# Side-chain swaps in a minibinder against ZapA

The target is the cell division protein ZapA from an Oscillospiraceae bacterium. The site combines a largely hydrophobic helical surface with neighboring β-strands, and the binder is a helical miniprotein of 63 residues.

Target sequence: MKQKYTITISDVQMNVVAEESPETVEALVGMVDRKMKEILGPGSRCSKTEAALLCALDYCSERIKTQRKLKSVEGKLDIAENTVDELEFENANLRREIEELKMMIAK

Starting binder: MKTISELGKELFAKAEDRDDAKEAVREVIEEFKKEDMDDPEILKQAIAIVFYEMGVDVEPEED

The two are predicted to dock like this:
């Protein structure tokens, strides 16, 4: 369900519509406000609009970094699963060989 | 007018092609101005893009 919110970020007030709960929206606004304050800190020559777009880039970079990490972990998992399959197959073969050798010795 | 998702992708593509993220940001702002957007409108769009990158679908409304 979409709800209407009045939010304030870096002293800029705006009306937005979102499906998120009020608690989630408040938390997200706080996160964005803090990041913009870091960008607009002393020595910054950024306008509020520039800071907002830089903030978007920071979140985009984090999202892409996380996506790349996920792909890397998925690749490692796939390799590990293949290794387990190969070791299970080899284990089964070795057990068969041991049993055959045992039968040869018993004779 | 491009959607927030399209604007987010465009911003990232410009930043990826540049060593200076501030230059990419200024180019996007100039593109908004070419579409006859004023400064308050551009700021609201920028904030909407931020939420998009956080995975939240936020739609600005007129006052």
């Amino acid at each position: 369900m979409k709800q209407k919110y009045t939010i304030t970020i870096s002293d800029v007030q705006m009306n937005v519509v979102a499906e998120e709960s009020p608690e989630t929206v408040e938390a997200l606004v706080g996160m964005v406000d803090r990041k913009m304050k870091e960008i607009l800190g002393p020595g910054s020559r950024c306008s509020k609009t520039e800071a907002a777009l830089l903030c978007a880039l920071d979140y985009c970079s984090e999202r892409i970094k996380t996506q790349r990490k996920l792909k890397s972990v998925e690749g490692k998992l796939d390799i590990a699963e293949n290794t387990v399959d190969e070791l299970e197959f080899e284990n089964a073969n070795l057990r068969r060989e041991i049993e055959e050798l045992k039968m040869m010795i018993a004779k | 007018m491009k959607t927030i998702s399209e604007l987010g992708k465009e911003l990232f593509a410009k930043a990826e092609d540049r060593d200076d993220a501030k230059e990419a940001v200024r180019e996007v702002i100039e593109e908004f101005k070419k579409e006859d957007m004023d400064d308050p409108e551009i700021l609201k769009q920028a904030i909407a893009i931020v939420f998009y990158e956080m995975g939240v679908d936020v739609e600005p409304e007129e006052d």

All structures and outcomes here are model predictions, and experiments might show different effects on binding.

At the outset, binder helix 4 lies across target L28, V32, A56 and Y59, while helices 1 and 2 cover target L53 and L57. The binder's tail pairs with the strand carrying target N15 and V17. Each variant is built on, and compared with, the current lead, initially this starting design.

## 1. M54W

M54W is disfavored by the calculation. The methionine, on binder helix 4, lies against target L28, M31, V32 and Y59, whereas tryptophan keeps only L28 and M31. Binder E53 also loses its packing on target A56 and Y59, suggesting that the rigid ring disturbs how the helix sits.

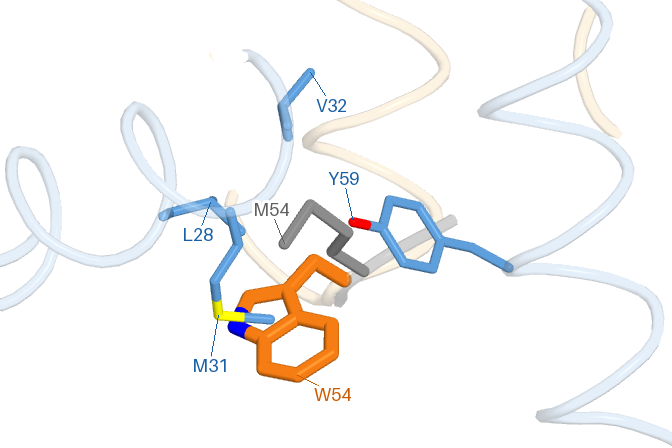
M54W beside target L28, M31, V32 and Y59, with the old side chain gray, the new one orange and target residues blue. These views use one predicted model apiece and draw its polar contacts as dashes; the text follows the consensus of the predictions, so the two can differ.

## 2. A13G/F51L/E53T

A13G/F51L/E53T is predicted to boost binding and becomes the current lead. On helix 4, leucine only grazes the target I7/I9/V32 patch that phenylalanine packed against. Threonine keeps target A56 and C60 but gives up Y59 and the R63 salt bridge.

Target R63 instead hydrogen-bonds to the backbone of binder F12 and A15, near the new glycine in helix 1. That rearrangement may outweigh the lost packing, but no single swap can be credited.

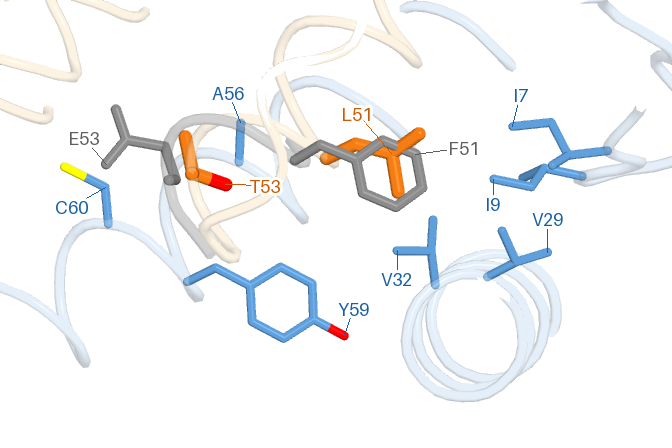
E53T and F51L with target I7, I9, V29, V32, A56, Y59 and C60.

## 3. G13E/A21V/V58F

G13E/A21V/V58F is strongly disfavored. Valine on helix 2 adds target L57 and I64 to its C60 contact, and phenylalanine in the tail reaches beyond target V16 to I7, A18 and V25. The glutamate finds no steady partner, however, and binder A15 loses its hydrogen bond to target R63. The extra packing apparently does not compensate.

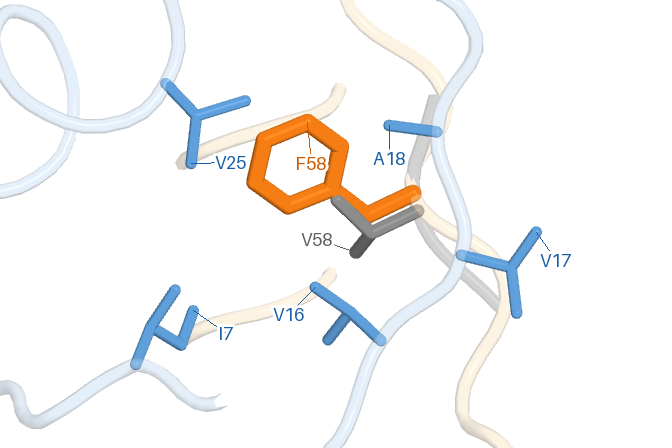
V58F among target I7, V16, V17, A18 and V25.

## 4. A21E

A21E is predicted to diminish binding sharply. Where alanine touched only target C60, glutamate also contacts I64 and hydrogen-bonds to S61. Yet binder A15 loses target R63, and binder V28 leaves target L53. A larger, charged side chain probably fits this spot only at its neighbors' expense.

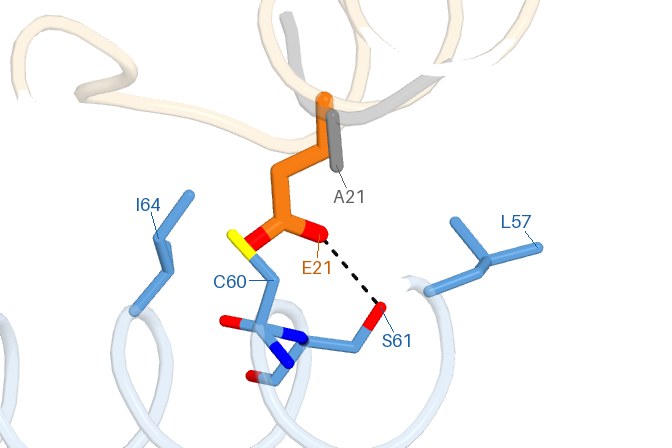
A21E next to target L57, C60, S61 and I64.

## 5. A21R/F32W/E61D

The calculation heavily disfavors A21R/F32W/E61D. It yields no reliable placement of the binder, so new contacts cannot be read. In the current lead, A21 touches target C60, loop residue F32 covers target T49 and L53, and E61 pairs with target N15. Crowding by arginine or tryptophan is plausible but unproven.

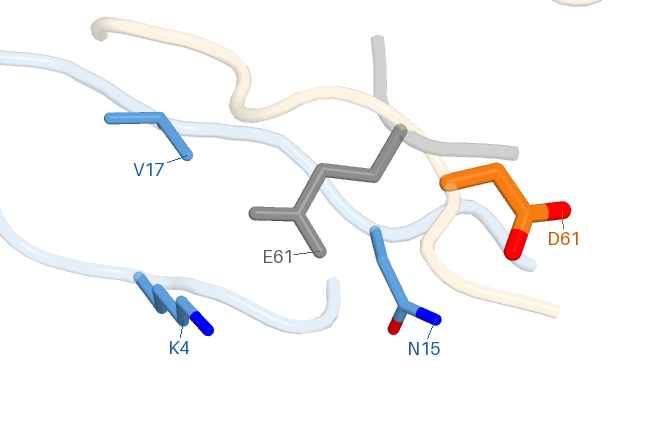
E61D, laid onto the earlier design's pose, with target K4, N15 and V17.

## 6. M54F

M54F brings a large predicted loss of binding. The ring keeps target L28, M31 and Y59 but not V32, and binder T53 comes away from target A56 and C60. As with tryptophan, an aromatic here seems to unsettle the adjacent residue, though the contacts do not explain the size of the penalty.

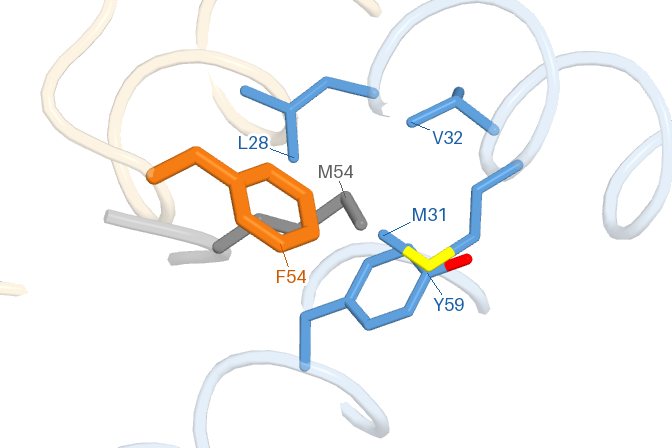
M54F against target L28, M31, V32 and Y59.

## 7. G13E/K44Y/L51F

G13E/K44Y/L51F is also strongly disfavored. On helix 4, tyrosine rests on target M14 as lysine did, and the restored phenylalanine packs on target I7, I9 and L28. Glutamate again lacks a steady contact, and both binder F12 and A15 lose their backbone bonds to target R63. Glycine may help helix 1 present its backbone to that arginine, although G13E is never tested alone.

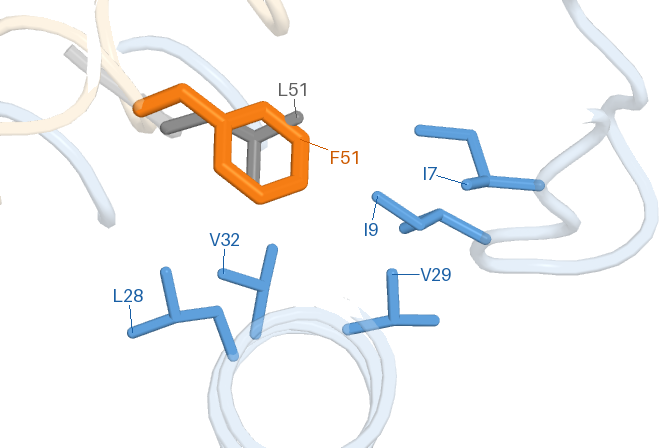
L51F among target I7, I9, L28, V29 and V32.

## 8. F32M/T53E/P60V

F32M/T53E/P60V is predicted to diminish binding. Methionine retains target T49 and L53, and valine in the tail retains target M14. Glutamate recovers the salt bridge to target R63, but binder A15 loses its bond to that arginine, and binder M37 leaves target T49 and E50. Glutamate and backbone may be competing for R63.

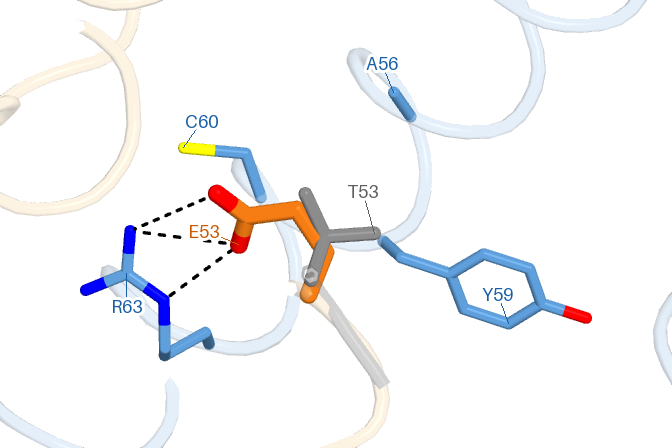
T53E with target A56, Y59, C60 and R63.

## 9. I29V

The calculation disfavors I29V. Isoleucine on helix 2 packs against target L53, which valine, one carbon shorter, scarcely reaches. Binder A46 also loses target T49. The position seems to need enough length to cover the target's leucine.

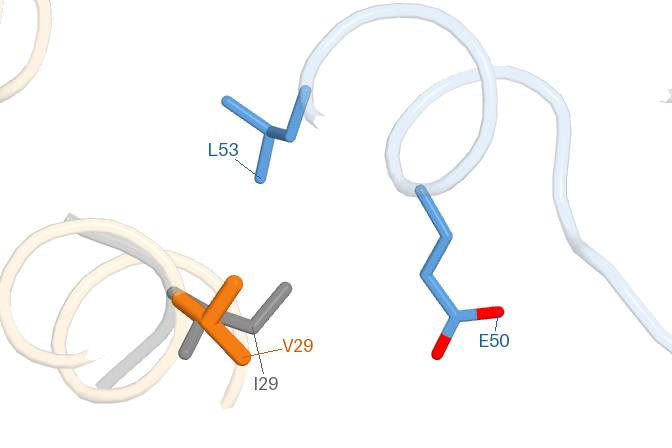
I29V near target E50 and L53.

## 10. A21V

On its own, A21V is predicted to weaken binding. Valine adds target L57 to the C60 contact, while far away binder E59 loses its salt bridge to target K2. The contacts offer no clear local cause, but together with A21E the result suggests there is little room beyond alanine.

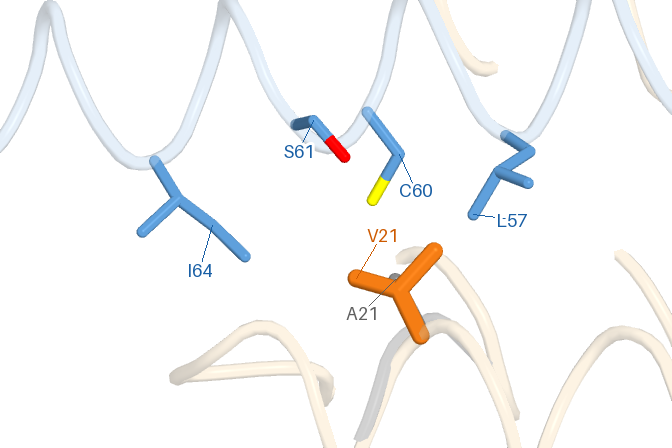
A21V beside target L57, C60, S61 and I64.

## 11. E61D

E61D leaves predicted binding essentially unchanged, and the current lead stays. Aspartate gives up packing on target V17 but preserves the K4 salt bridge and the backbone pairing with N15. Either acid seems to serve, which points to the other swaps, or their combination with this one, as the trouble in variant 5.

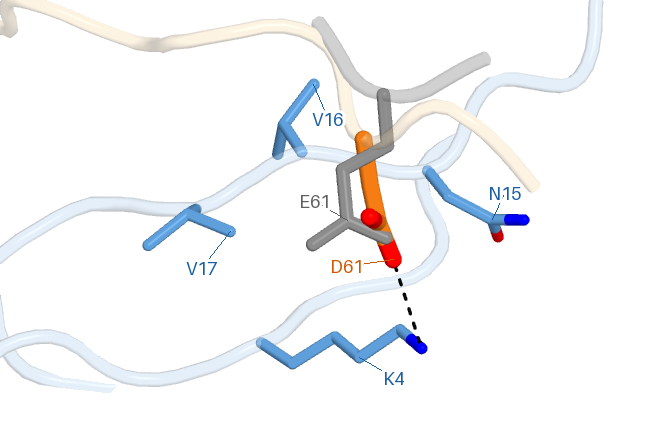
E61D alongside target K4, N15, V16 and V17.

## 12. F12K

With F12K, predicted binding drops steeply. Phenylalanine on helix 1 covers target A56 and C60 while its backbone bonds to R63. The lysine variant has no trustworthy pose, but removing a hydrophobic ring and placing a positive charge near an arginine are both likely to be costly.

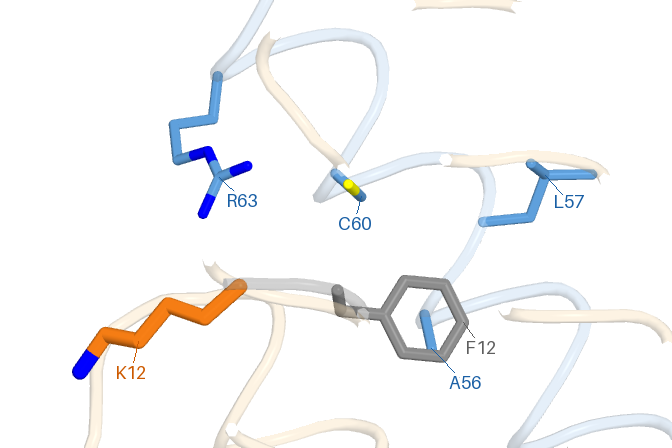
F12K, laid onto the earlier design's pose, with target A56, L57, C60 and R63.

## 13. A46V

A46V is favored by the calculation and becomes the current lead. Alanine on helix 4 touched target T49, whereas valine packs on A52 and L53, probably filling spare hydrophobic space. Elsewhere, binder R18 gains a salt bridge to target D58 and binder L51 reaches target L28. This gain can be assigned to a single swap.

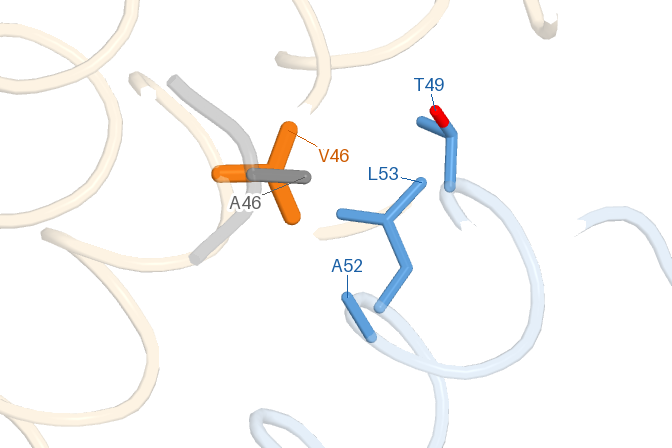
A46V with target T49, A52 and L53.

## 14. I29K

I29K makes no appreciable difference to predicted binding and is not kept. Lysine still packs on target L53, presumably through its aliphatic stem, although the bridge from binder R18 to target D58 disappears. Set beside I29V, this suggests that reach matters more here than being wholly hydrophobic.

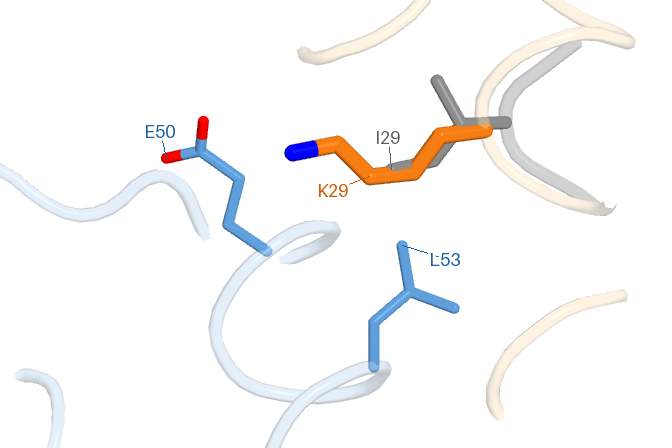
I29K near target E50 and L53.

## 15. M54L/V56L/P60V

M54L/V56L/P60V is predicted to boost binding, and all of it passes into the current lead. Binder L54 holds target L28, M31 and Y59. It loses V32 just as the aromatics did, so that loss alone is unlikely to explain their results.

In the following loop, binder L56 adds target V25 to its E20 and L28 contacts, while binder V60 stays on target M14. Fuller aliphatic packing may account for the gain, but the swaps are not separated.

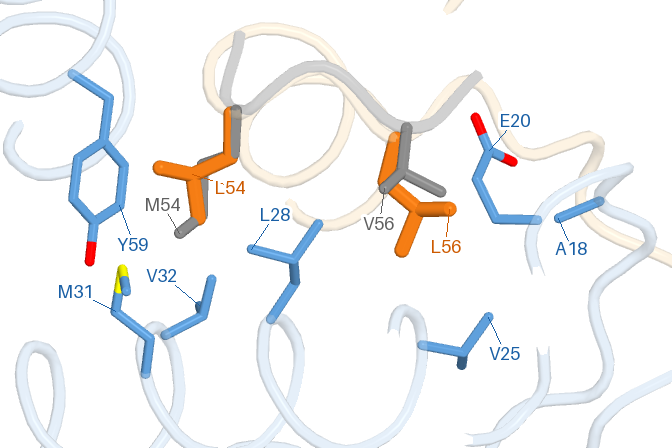
M54L and V56L among target A18, E20, V25, L28, M31, V32 and Y59.

## 16. I29K

Repeated on the updated lead, I29K is again neutral in the calculation and is not carried forward. Lysine maintains isoleucine's packing on target L53, while binder I47 loses target V12. No salt bridge forms with nearby target E50, so the charge has no evident benefit.

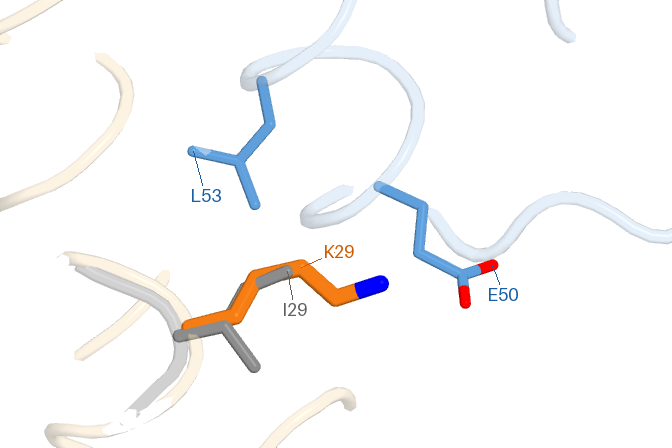
I29K in the updated lead, with target E50 and L53.

## 17. F12I/A15L/L56M

F12I/A15L/L56M is predicted to diminish binding greatly. Isoleucine keeps target C60 but loses A56, leucine in the loop after helix 1 packs on target C60 and I64, and methionine adds target A18. Neither binder position 12 nor 15 retains its backbone bond to target R63, and binder E16 trades a backbone bond to target R68 for a salt bridge with R63. Disruption around helix 1 is the likeliest cause, though no swap is isolated.

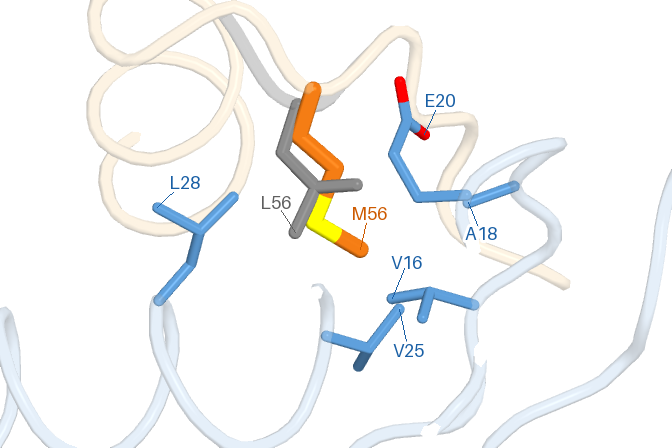
L56M with target V16, A18, E20, V25 and L28.

## The final design

The best design overall is variant 15, which carries A13G/F51L/E53T/A46V/M54L/V56L/P60V. The calculation strongly favors it over the start and models its interface with confidence.

Final binder: MKTISELGKELFGKAEDRDDAKEAVREVIEEFKKEDMDDPEILKQVIAIVLYTLGLDVEVEED

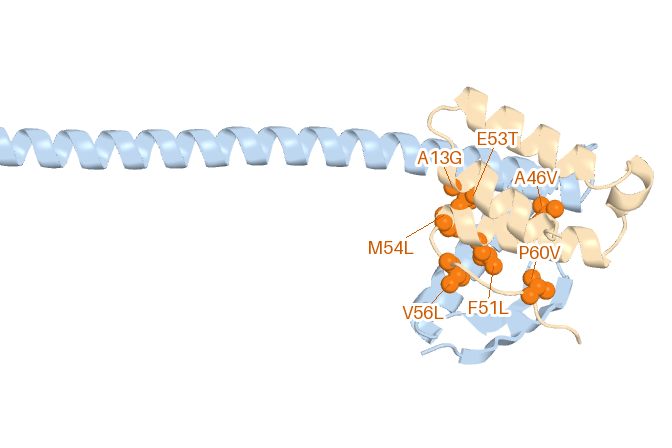
The final complex, with the target pale blue, the binder pale orange and side chains that differ from the start as orange spheres.

## What this target wants

The predictions favor an aliphatic face on binder helix 4. L43, I47 and L51 cover the target's strand residues I9, V12 and M14, while V50 sits among target V32, A52, C55, A56 and Y59. Valine is preferred to alanine at binder position 46, against target A52 and L53. Leucines at binder 54 and 56 suit the patch around target L28, though they are tested only alongside another swap.

Near target C60, the calculation favors binder F12, a small A21, and an arrangement in which the backbone at 12 and 15 bonds to target R63, seen with G13 and T53. Binder position 29 needs enough length to reach target L53, which isoleucine or lysine provides. The tail pairs through its backbone with target N15 and V17, and either acid is tolerated at binder 61.

The changes to avoid, by these predictions, are aromatics at binder 54, enlarging 21, shortening 29 and lysine at 12. Added packing or a new salt bridge repeatedly fails to pay when the backbone bonds to target R63 are lost along the way.